User: The target here is a DUF5666 domain-containing protein from the bacterium Pigmentiphaga litoralis. The binder is a nanobody, a single antibody domain that usually grips its target through three loops, CDR1, CDR2 and CDR3.

Target sequence: MTALSLAVLCSLAVAHGDWPAQHGGIMNEGGETSFELIQKGKATTVCLSDHGKPIATRGATGTLQVTRAGKETRHDIKAVANGNCLAASGAVMALRAGDTALARVEQADGSVVIGRFAVR

Starting nanobody: QVQLVETGGGLVQAGGSLRLSCAASGNIFSITRMGWYRQAPGKQRELVAAINSGGYKTYADSVQGRFTISRDNAKNAVYLQMNSLTPEDTAVYFCNAKVLGEEDSPIVYDYWGQGTQVTVSS

Co-folded model of the target and the binder:
């Protein structure tokens, strides 16, 4: 754990590409909306932002699909209180290199945002 | 490709009740939000109530506490229970659905019914 790495990551946020993880999670690839997938203990959470600014998820619902070796498993995710995150209702397998995931979020107003993850 | 069919409009005395129903059919992967809008003569169409697929509800201030929206996801249907009606509720009521046609696309299209007349006499 190196404190110097955090300062360098802030500098990289100005460069082209995806925004850096803020909680040590996995960031989605591409797209306009940034998704951070966080697995801590038995909990799995997806947090949404736009250019570093949190996107409110009140009233939002969605799914997280995880794929390993071509086998898909789907999990419901629901907004966590009045923040920018959604949490899975049950256990999600710990992701490892070669896995992919897809988060599909339906906002309260009926709009949809999709985040795709490739675990390295 | 998607059709919405409204039922339940009509003439009712002030203080009365009506229940509107709307069912969607066609090429639908998911309906992310359903709702009711209304338009009185000479006025802009306004939102009355909406409900998303997760059950999150939105109401216009003018109907809060008198109207209740609900949906049946299995039937692709939305319902509006309208109680304590007043002449100011007189309008054509339109069903709206925001439809996702493909699972892996974020593109959502709006579909509208042809409207059903609600008339509240004093």
């Amino acid at each position: 754990m190196t404190a110097l790495s955090l300062a360098v990551l802030c500098s990289l946020a100005v460069a082209h590409g995806d925004w850096p993880a803020q909680h040590g999670g996995i960031m989605n690839e591409g797209g306009e909306t940034s998704f951070e997938l966080i697995q801590k203990g038995k909990a799995t959470t997806v947090c949404l932002s736009d250019h570093g600014k949190p996107i409110a998820t009140r009233g939002a619902t969605g799914t997280l699909q995880v794929t390993r070796a071509g086998k898909e498993t789907r999990h419901d995710i629901k907004a966590v209180a009045n923040g920018n995150c959604l949490a899975a209702s049950g256990a999600v397998m710990a992701l490892r290199a070669g896995d992919t995931a897809l988060a599909r979020v339906e906002q309260a107003d009926g709009s949809v945002v999709i985040g795709r993850f490739a675990v390295r | 490709q998607v059709q919405l069919v409204e039922t339940g409009g009509g003439l009712v005395q002030a203080g009365g009740s009506l229940r509107l129903s709307c069912a969607a059919s066609g090429n639908i992967f998911s309906i992310t939000r359903m709702g009711w809008y209304r338009q009185a003569p000479g006025k802009q169409r306004e939102l009355v109530a909406a409900i998303n697929s997760g059950g999150y509800k939105t109401y216009a201030d003018s109907v809060q506490g008198r109207f209740t929206i609900s949906r049946d996801n299995a039937k692709n249907a939305v319902y509006l229970q309208m109680n304590s009606l007043t002449p100011e509720d007189t309008a054509v009521y339109f069903c709206n659905a925001k439809v996702l046609g493909e699972e892996d696309s974020p593109i959502v299209y709006d579909y509208w019914g042809q409207g059903t007349q609600v008339t509240v006499s004093s």

What does the site look like, and where do the verdicts come from?

Advisor: The site is mostly strand, with loops at R58, G59, A108 and D109. It mixes three characters: positive charge at R74, R104 and R116, negative charge at E106 and D109, and a greasy patch around V112 and I114. All structures are computed, and each effect I report rests on how a structure prediction model scores the interface, not on a measurement. Numbers simply count along each chain, so they are not a standard antibody scheme.

User: The first step is V to L at position 108. What is V108 doing?

Advisor: V108 sits in the binder's CDR3, with its small greasy side chain against the target's V112. With leucine there, the substitution is predicted to weaken binding, so the working design stays as it is. L108 only grazes G110, S111 and V112, and contacts elsewhere go too, including F29 against the target's R104. The larger side chain may simply fit less well here.

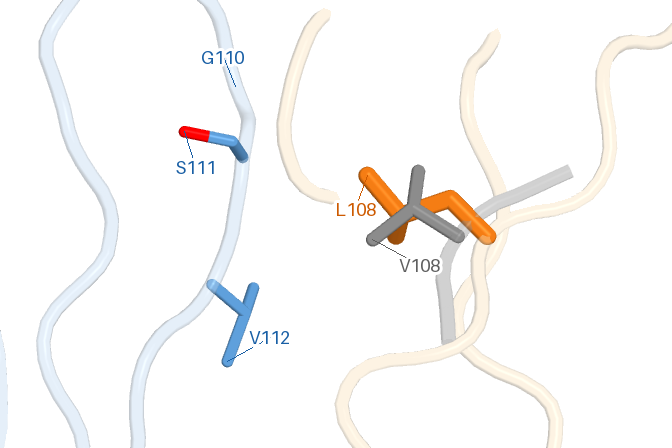
V to L at position 108, beside the target's G110, S111 and V112; the old side chain is gray, the new one orange and the target's residues blue. Here and below, any dashes link polar atoms that lie close in one sampled model; the text counts only contacts that most of the models share.

User: Next come two CDR3 substitutions together, K to R at position 98 and L to V at position 100. What do the old residues touch?

Advisor: K98 lies against the target's G110, while L100 has only slight contact with R104 and V112. The pair comes out ahead in the prediction, and both substitutions are carried forward. R98 keeps G110 and adds a side-chain hydrogen bond to the backbone of D109. V100 touches much what L100 did. Arginine offers more hydrogen-bonding groups than lysine, which may help, but the two changes arrive together and the gain can't be assigned to either.

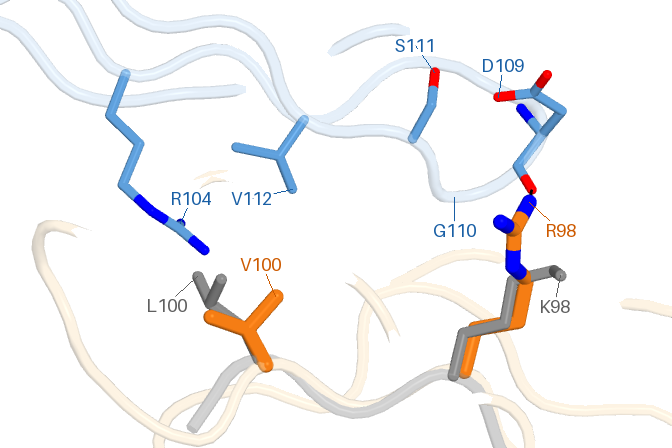
K to R at position 98 and L to V at position 100, near the target's R104, D109, G110, S111 and V112.

User: Now CDR1, with S to T at position 30 and T to K at position 32.

Advisor: In the working design, S30 hydrogen-bonds to the target's E106. T32 rests against E106 and G110, and its side chain bonds to the backbone of G110. With both replaced, the modelled interface deteriorates badly, and neither substitution is kept. T30 has no lasting contact with the target. K32 reaches E106 and V112 but loses G110. Lysine's opposite charge to E106 evidently doesn't make up for what is lost, though the pair leaves open which change does the harm.

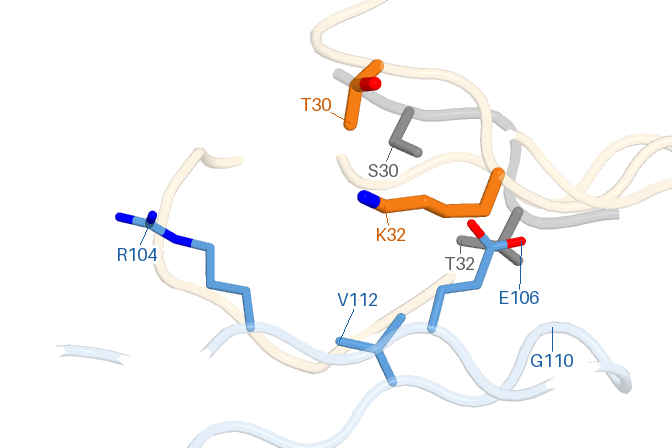
S to T at position 30 and T to K at position 32, near the target's R104, E106, G110 and V112.

User: R to E at position 33, also in CDR1?

Advisor: R33 lies against the target's D109 and G110. Changing it to glutamate is predicted to weaken binding severely, and the working design keeps its arginine. The model can't settle on a placement for E33, so there are no new contacts to read. A likely reason is charge: the substitution swaps a positive side chain for a negative one beside the negative D109.

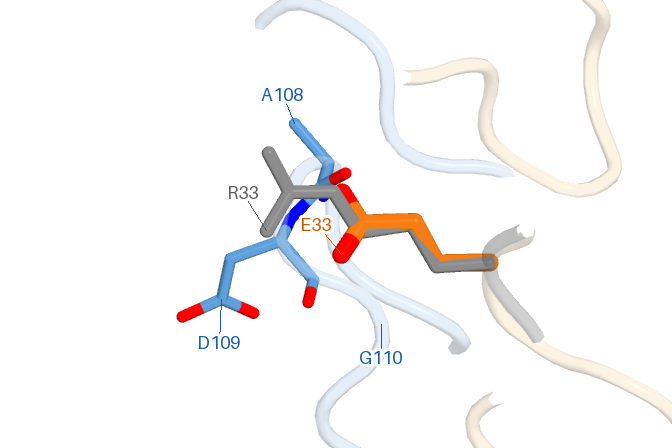
R to E at position 33, laid onto the earlier design's pose, near the target's A108, D109 and G110.

User: What about a substitution that keeps the positive charge, R to K at position 33, made together with S to N at position 30?

Advisor: The old contacts are the same: R33 against D109 and G110, S30 bonded to E106. This pair also falls far behind in the prediction, and the working design is unchanged. K33 makes only slight contact with E106, D109 and G110, and N30 holds nothing steadily. Farther off, E103 in CDR3 loses its salt bridge with the target's R74. Lysine keeps the charge but not arginine's broad, flat end, which may matter, yet this step alone can't separate position 33 from position 30.

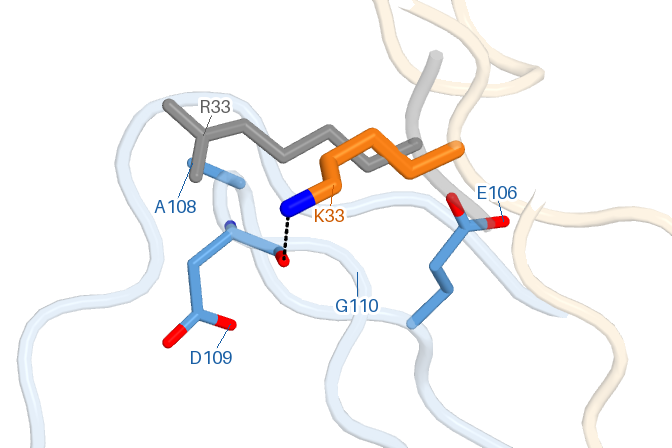
R to K at position 33, near the target's E106, A108, D109 and G110.

User: Back to CDR3, with D to W at position 104.

Advisor: D104 does little in the working design, with just a light touch on the target's I114 and R116. Tryptophan in its place is predicted to strengthen binding, and W104 joins the working design. The new side chain spreads over Q65, L102, R104 and I114. Since this is the only change, the gain belongs to it. The plausible reason is size and aromaticity: a large flat ring can cover both greasy side chains and the arginine.

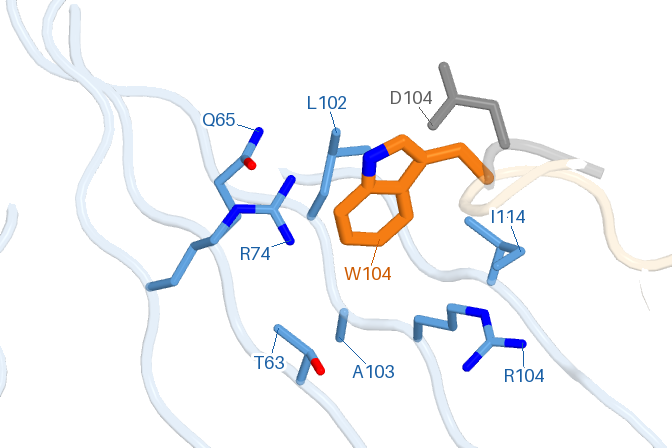
D to W at position 104, near the target's T63, Q65, R74, L102, A103, R104 and I114.

User: Then two valines become acids, V to E at position 100 and V to E at position 108.

Advisor: Both valines are in CDR3 and near the target's V112: V108 sits against it, while V100 has slight contact with it and with R104. With two glutamates, the modelled interface deteriorates drastically, and the valines stay. The model finds no placement it trusts for either new residue. Charged side chains are poorly suited to a greasy neighbor such as V112, and the nearby positive R104 doesn't rescue the pair. Which glutamate costs more is unknown.

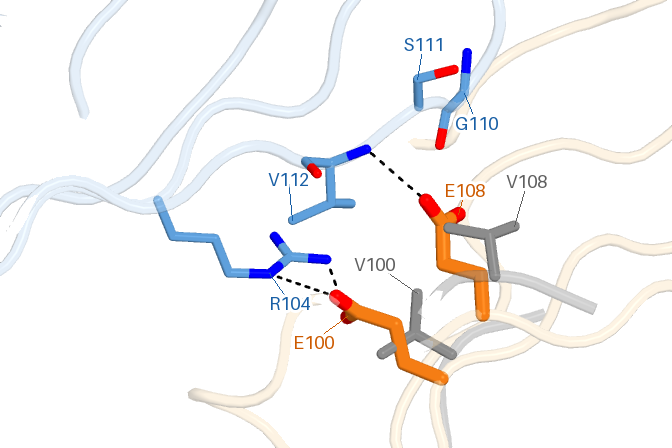
V to E at positions 100 and 108, near the target's R104, G110, S111 and V112.

User: F to S at position 29, in CDR1?

Advisor: F29 now has only a light contact with the target's R104. Even so, serine there leaves the design far behind in the prediction, and F29 is retained. S29 has no steady partner on the target, and S30 loses its hydrogen bond to E106 while V108 comes away from V112. Losing an aromatic ring beside an arginine may be part of it, but so slight a contact doesn't fully explain so large a drop.

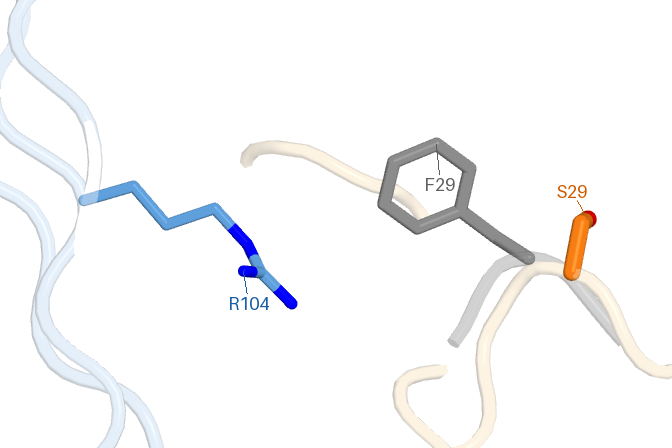
F to S at position 29, near the target's R104.

User: P to S at position 106, in CDR3?

Advisor: P106 rests against the target's I114. The change to serine makes almost no difference in the prediction, and proline stays in the working design. S106 has light contact with V112 and I114. Serine is smaller and more polar, so this spot probably contributes little through its side chain.

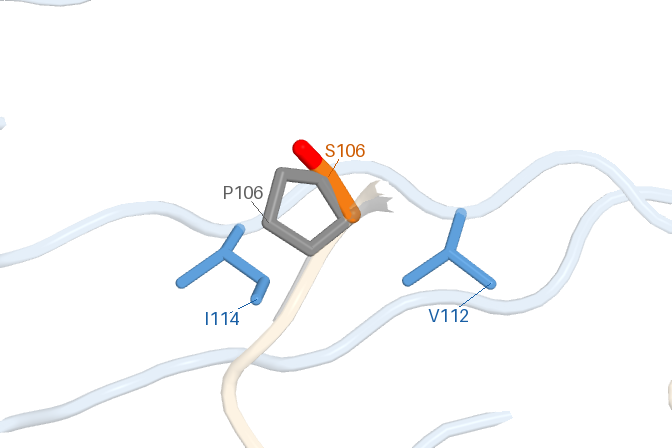
P to S at position 106, near the target's V112 and I114.

User: The next step combines N to T at position 52, in CDR2, with V to L at position 108 again.

Advisor: N52 uses its side chain to hydrogen-bond to the backbone of the target's G59, and V108 sits against V112. Together the substitutions leave predicted binding about level, and neither is adopted. T52 trades the hydrogen bond for contact with A108, and L108 now lies against S111 instead of V112. Leucine at 108 came out behind when tried alone in the starting design. Here it has both a new partner and a changed background, and the contacts don't say which accounts for the difference.

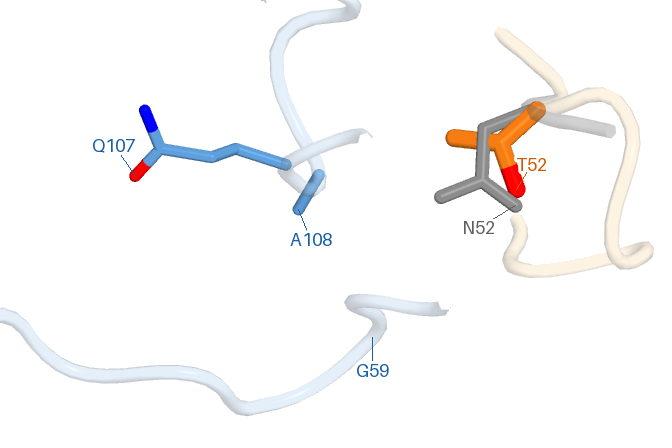
N to T at position 52, near the target's G59, Q107 and A108.

User: S to Q at position 105 with P to I at position 106?

Advisor: These are CDR3 neighbors. S105 lightly touches the target's V112 and I114, and P106 rests against I114. This pair also comes out about even, so the working design keeps S105 and P106. Q105 still brushes V112, and I106 holds I114 much as proline did, though W104 lets go of Q65. With I114 still covered by a greasy side chain, little change is unsurprising.

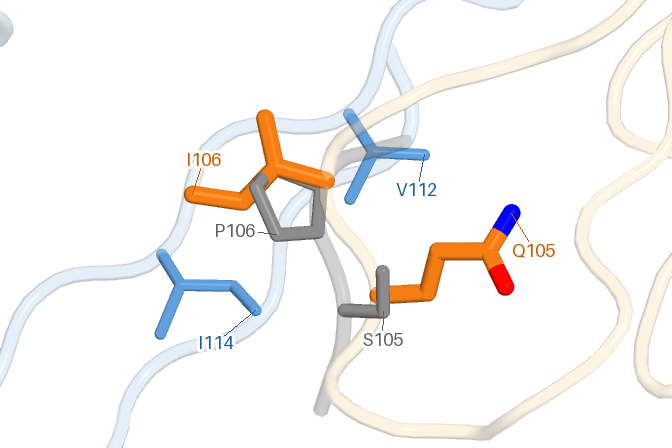
S to Q at position 105 and P to I at position 106, near the target's V112 and I114.

User: Position 100 returns, this time with V to Y alone.

Advisor: V100 has its slight contact with the target's R104 and V112. Tyrosine is predicted to weaken binding, and valine stays. Y100 actually gains surface, lying firmly against both residues, but S30 in CDR1 loses its hydrogen bond to E106. More contact at one position isn't automatically better. The bulkier ring may disturb its surroundings.

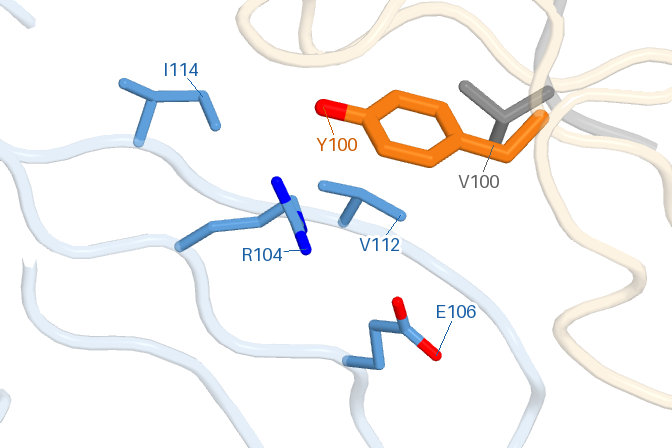
V to Y at position 100, near the target's R104, E106, V112 and I114.

User: And S to N at position 105?

Advisor: S105 only skims the target's V112 and I114. Asparagine brings no real change in the prediction, and serine is kept. N105 brushes I114, while P106 picks up contact with V112. A side chain this lightly engaged probably has little to lose or gain from a modest change in size.

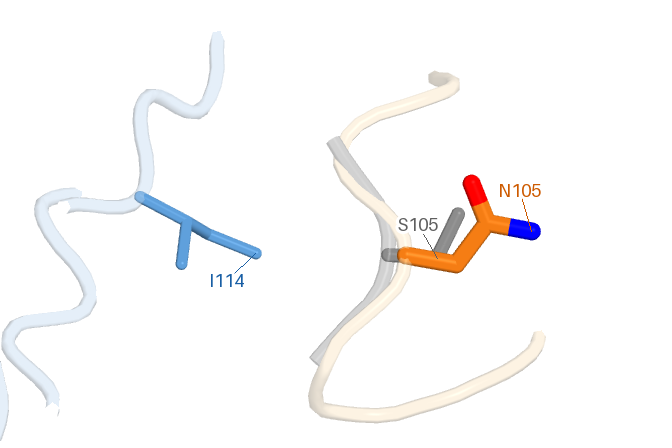
S to N at position 105, near the target's I114.

User: G to R at position 54, in CDR2?

Advisor: G54 has no side chain to offer and barely meets the target's T61. With arginine the design comes out behind in the prediction, so glycine remains. R54 does lie against T61, but a long, charged side chain gains no charged partner there, which may be why the added contact doesn't pay.

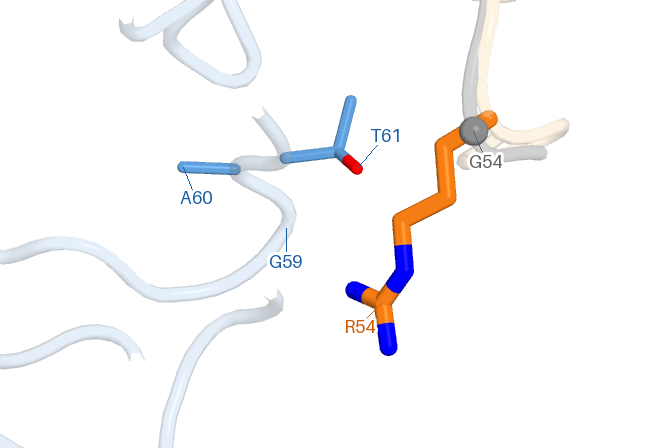
G to R at position 54, near the target's G59, A60 and T61.

User: Y to V at position 56 in CDR2, together with E to Y at position 103 in CDR3?

Advisor: Y56 covers the target's R58, G59 and A108. E103 forms a salt bridge with R74, and its backbone hydrogen-bonds to R104. Replacing both is predicted to weaken binding greatly, and both originals stay. V56 keeps only G59. Y103 bonds to T63 and lies against R74, L102 and R104, while W104 loses Q65, L102 and R104. The pair gives up an aromatic ring and a charge pairing and displaces the tryptophan, but the shares can't be divided.

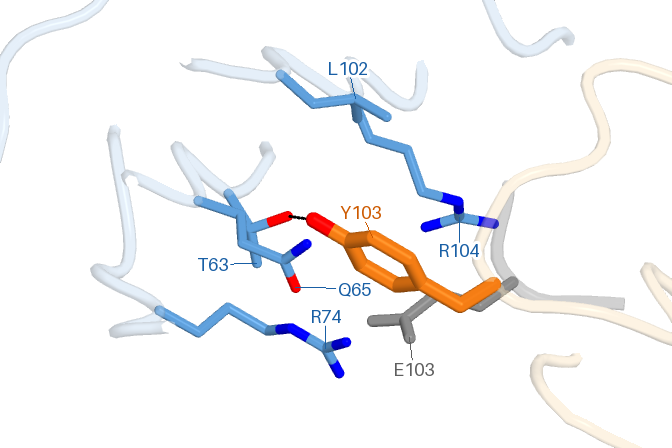
E to Y at position 103, near the target's T63, Q65, R74, L102 and R104.

User: S to N at position 53, in CDR2, with V to L at position 100?

Advisor: S53 hydrogen-bonds to the target's E106, and V100 still has its slight contact with R104 and V112. The modelled interface improves, and both substitutions enter the working design. N53 keeps the bond to E106, and L100 sits more fully against V112. E103 also adds a salt bridge with R104, and W104 reaches A103. Leucine's extra greasy surface suits V112, but asparagine may contribute as well, and nothing here separates them.

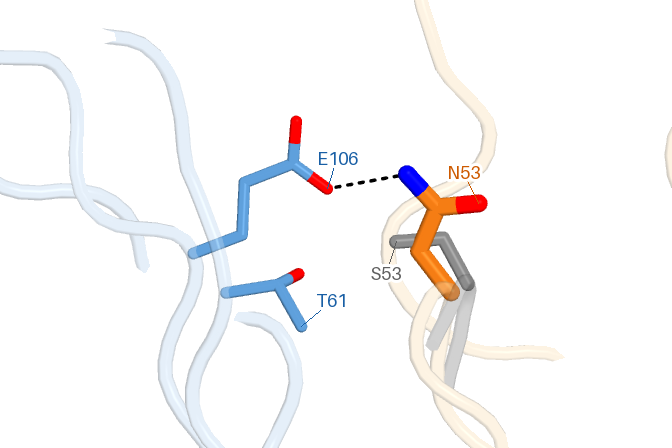
S to N at position 53, near the target's T61 and E106.

User: Now two tyrosines in CDR3, R to Y at position 98 and L to Y at position 100.

Advisor: R98 bonds to the backbone of the target's D109 and lies against G110, while L100 covers V112. The double substitution falls far behind in the prediction, so R98 and L100 remain. Neither tyrosine gets a placement the model trusts. Losing arginine's positive charge near D109 is one plausible cost, and tyrosine at 100 already came out behind by itself, but the pair doesn't show how the damage divides.

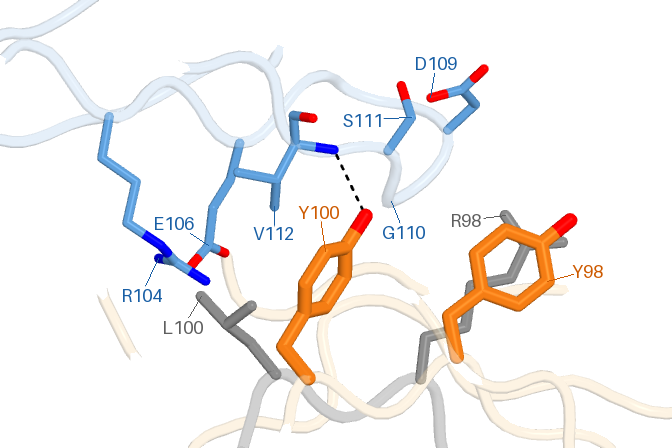
R to Y at position 98 and L to Y at position 100, near the target's R104, E106, D109, G110, S111 and V112.

User: Finally for CDR1, S to N at position 30 by itself?

Advisor: S30 holds its hydrogen bond to the target's E106. Asparagine alone is predicted to weaken binding severely, and serine stays. The model has no trusted position for N30. Asparagine can also hydrogen-bond, so that ability isn't enough; its larger size may be the trouble. This also means the earlier pairing with lysine at 33 can't be held against the lysine.

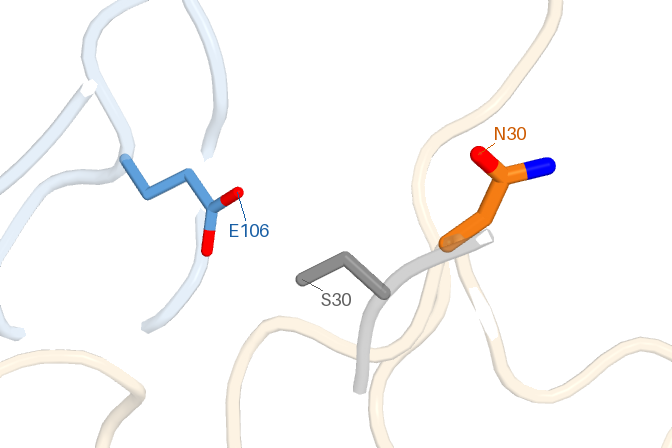
S to N at position 30, laid onto the earlier design's pose, near the target's E106.

User: Where does the working design end up?

Advisor: It is the best of the designs, and its predicted binding is far stronger than the starting nanobody's. It differs by S to N at 53, K to R at 98 and D to W at 104; position 100 went from leucine to valine and back.

Final nanobody: QVQLVETGGGLVQAGGSLRLSCAASGNIFSITRMGWYRQAPGKQRELVAAINNGGYKTYADSVQGRFTISRDNAKNAVYLQMNSLTPEDTAVYFCNARVLGEEWSPIVYDYWGQGTQVTVSS

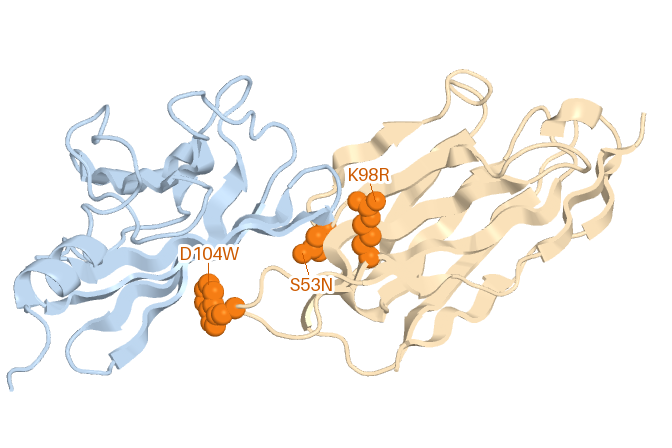
The whole final complex, with the target pale blue, the binder pale orange and the side chains that differ from the start shown as orange spheres.

User: So what does this target want from a binder?

Advisor: The predictions favor a large aromatic side chain at 104, over L102, R104 and I114; that is the clearest single gain. Beside V112, they favor compact greasy side chains at 100 and 108. Tyrosine at 100 is unfavorable, paired acids at both positions are much worse, and leucine at 108 gives mixed results.

Near D109, arginine looks best at 33 and 98. Glutamate at 33 is clearly bad, while lysine at 33 remains unresolved. Around E106, the small S30 is worth keeping, and N53 works in its tested pairing. F29 deserves protection despite its modest contact, and G54 is better left without a long charged side chain. Y56 and E103 appear useful together, over R58 and R74 respectively, but they were only replaced as a pair.

Positions 105 and 106 tolerate change, so they offer room for other needs. Above all, avoid placing acids against D109 or the greasy patch, and don't count an added contact as a gain when it may disturb its neighbors.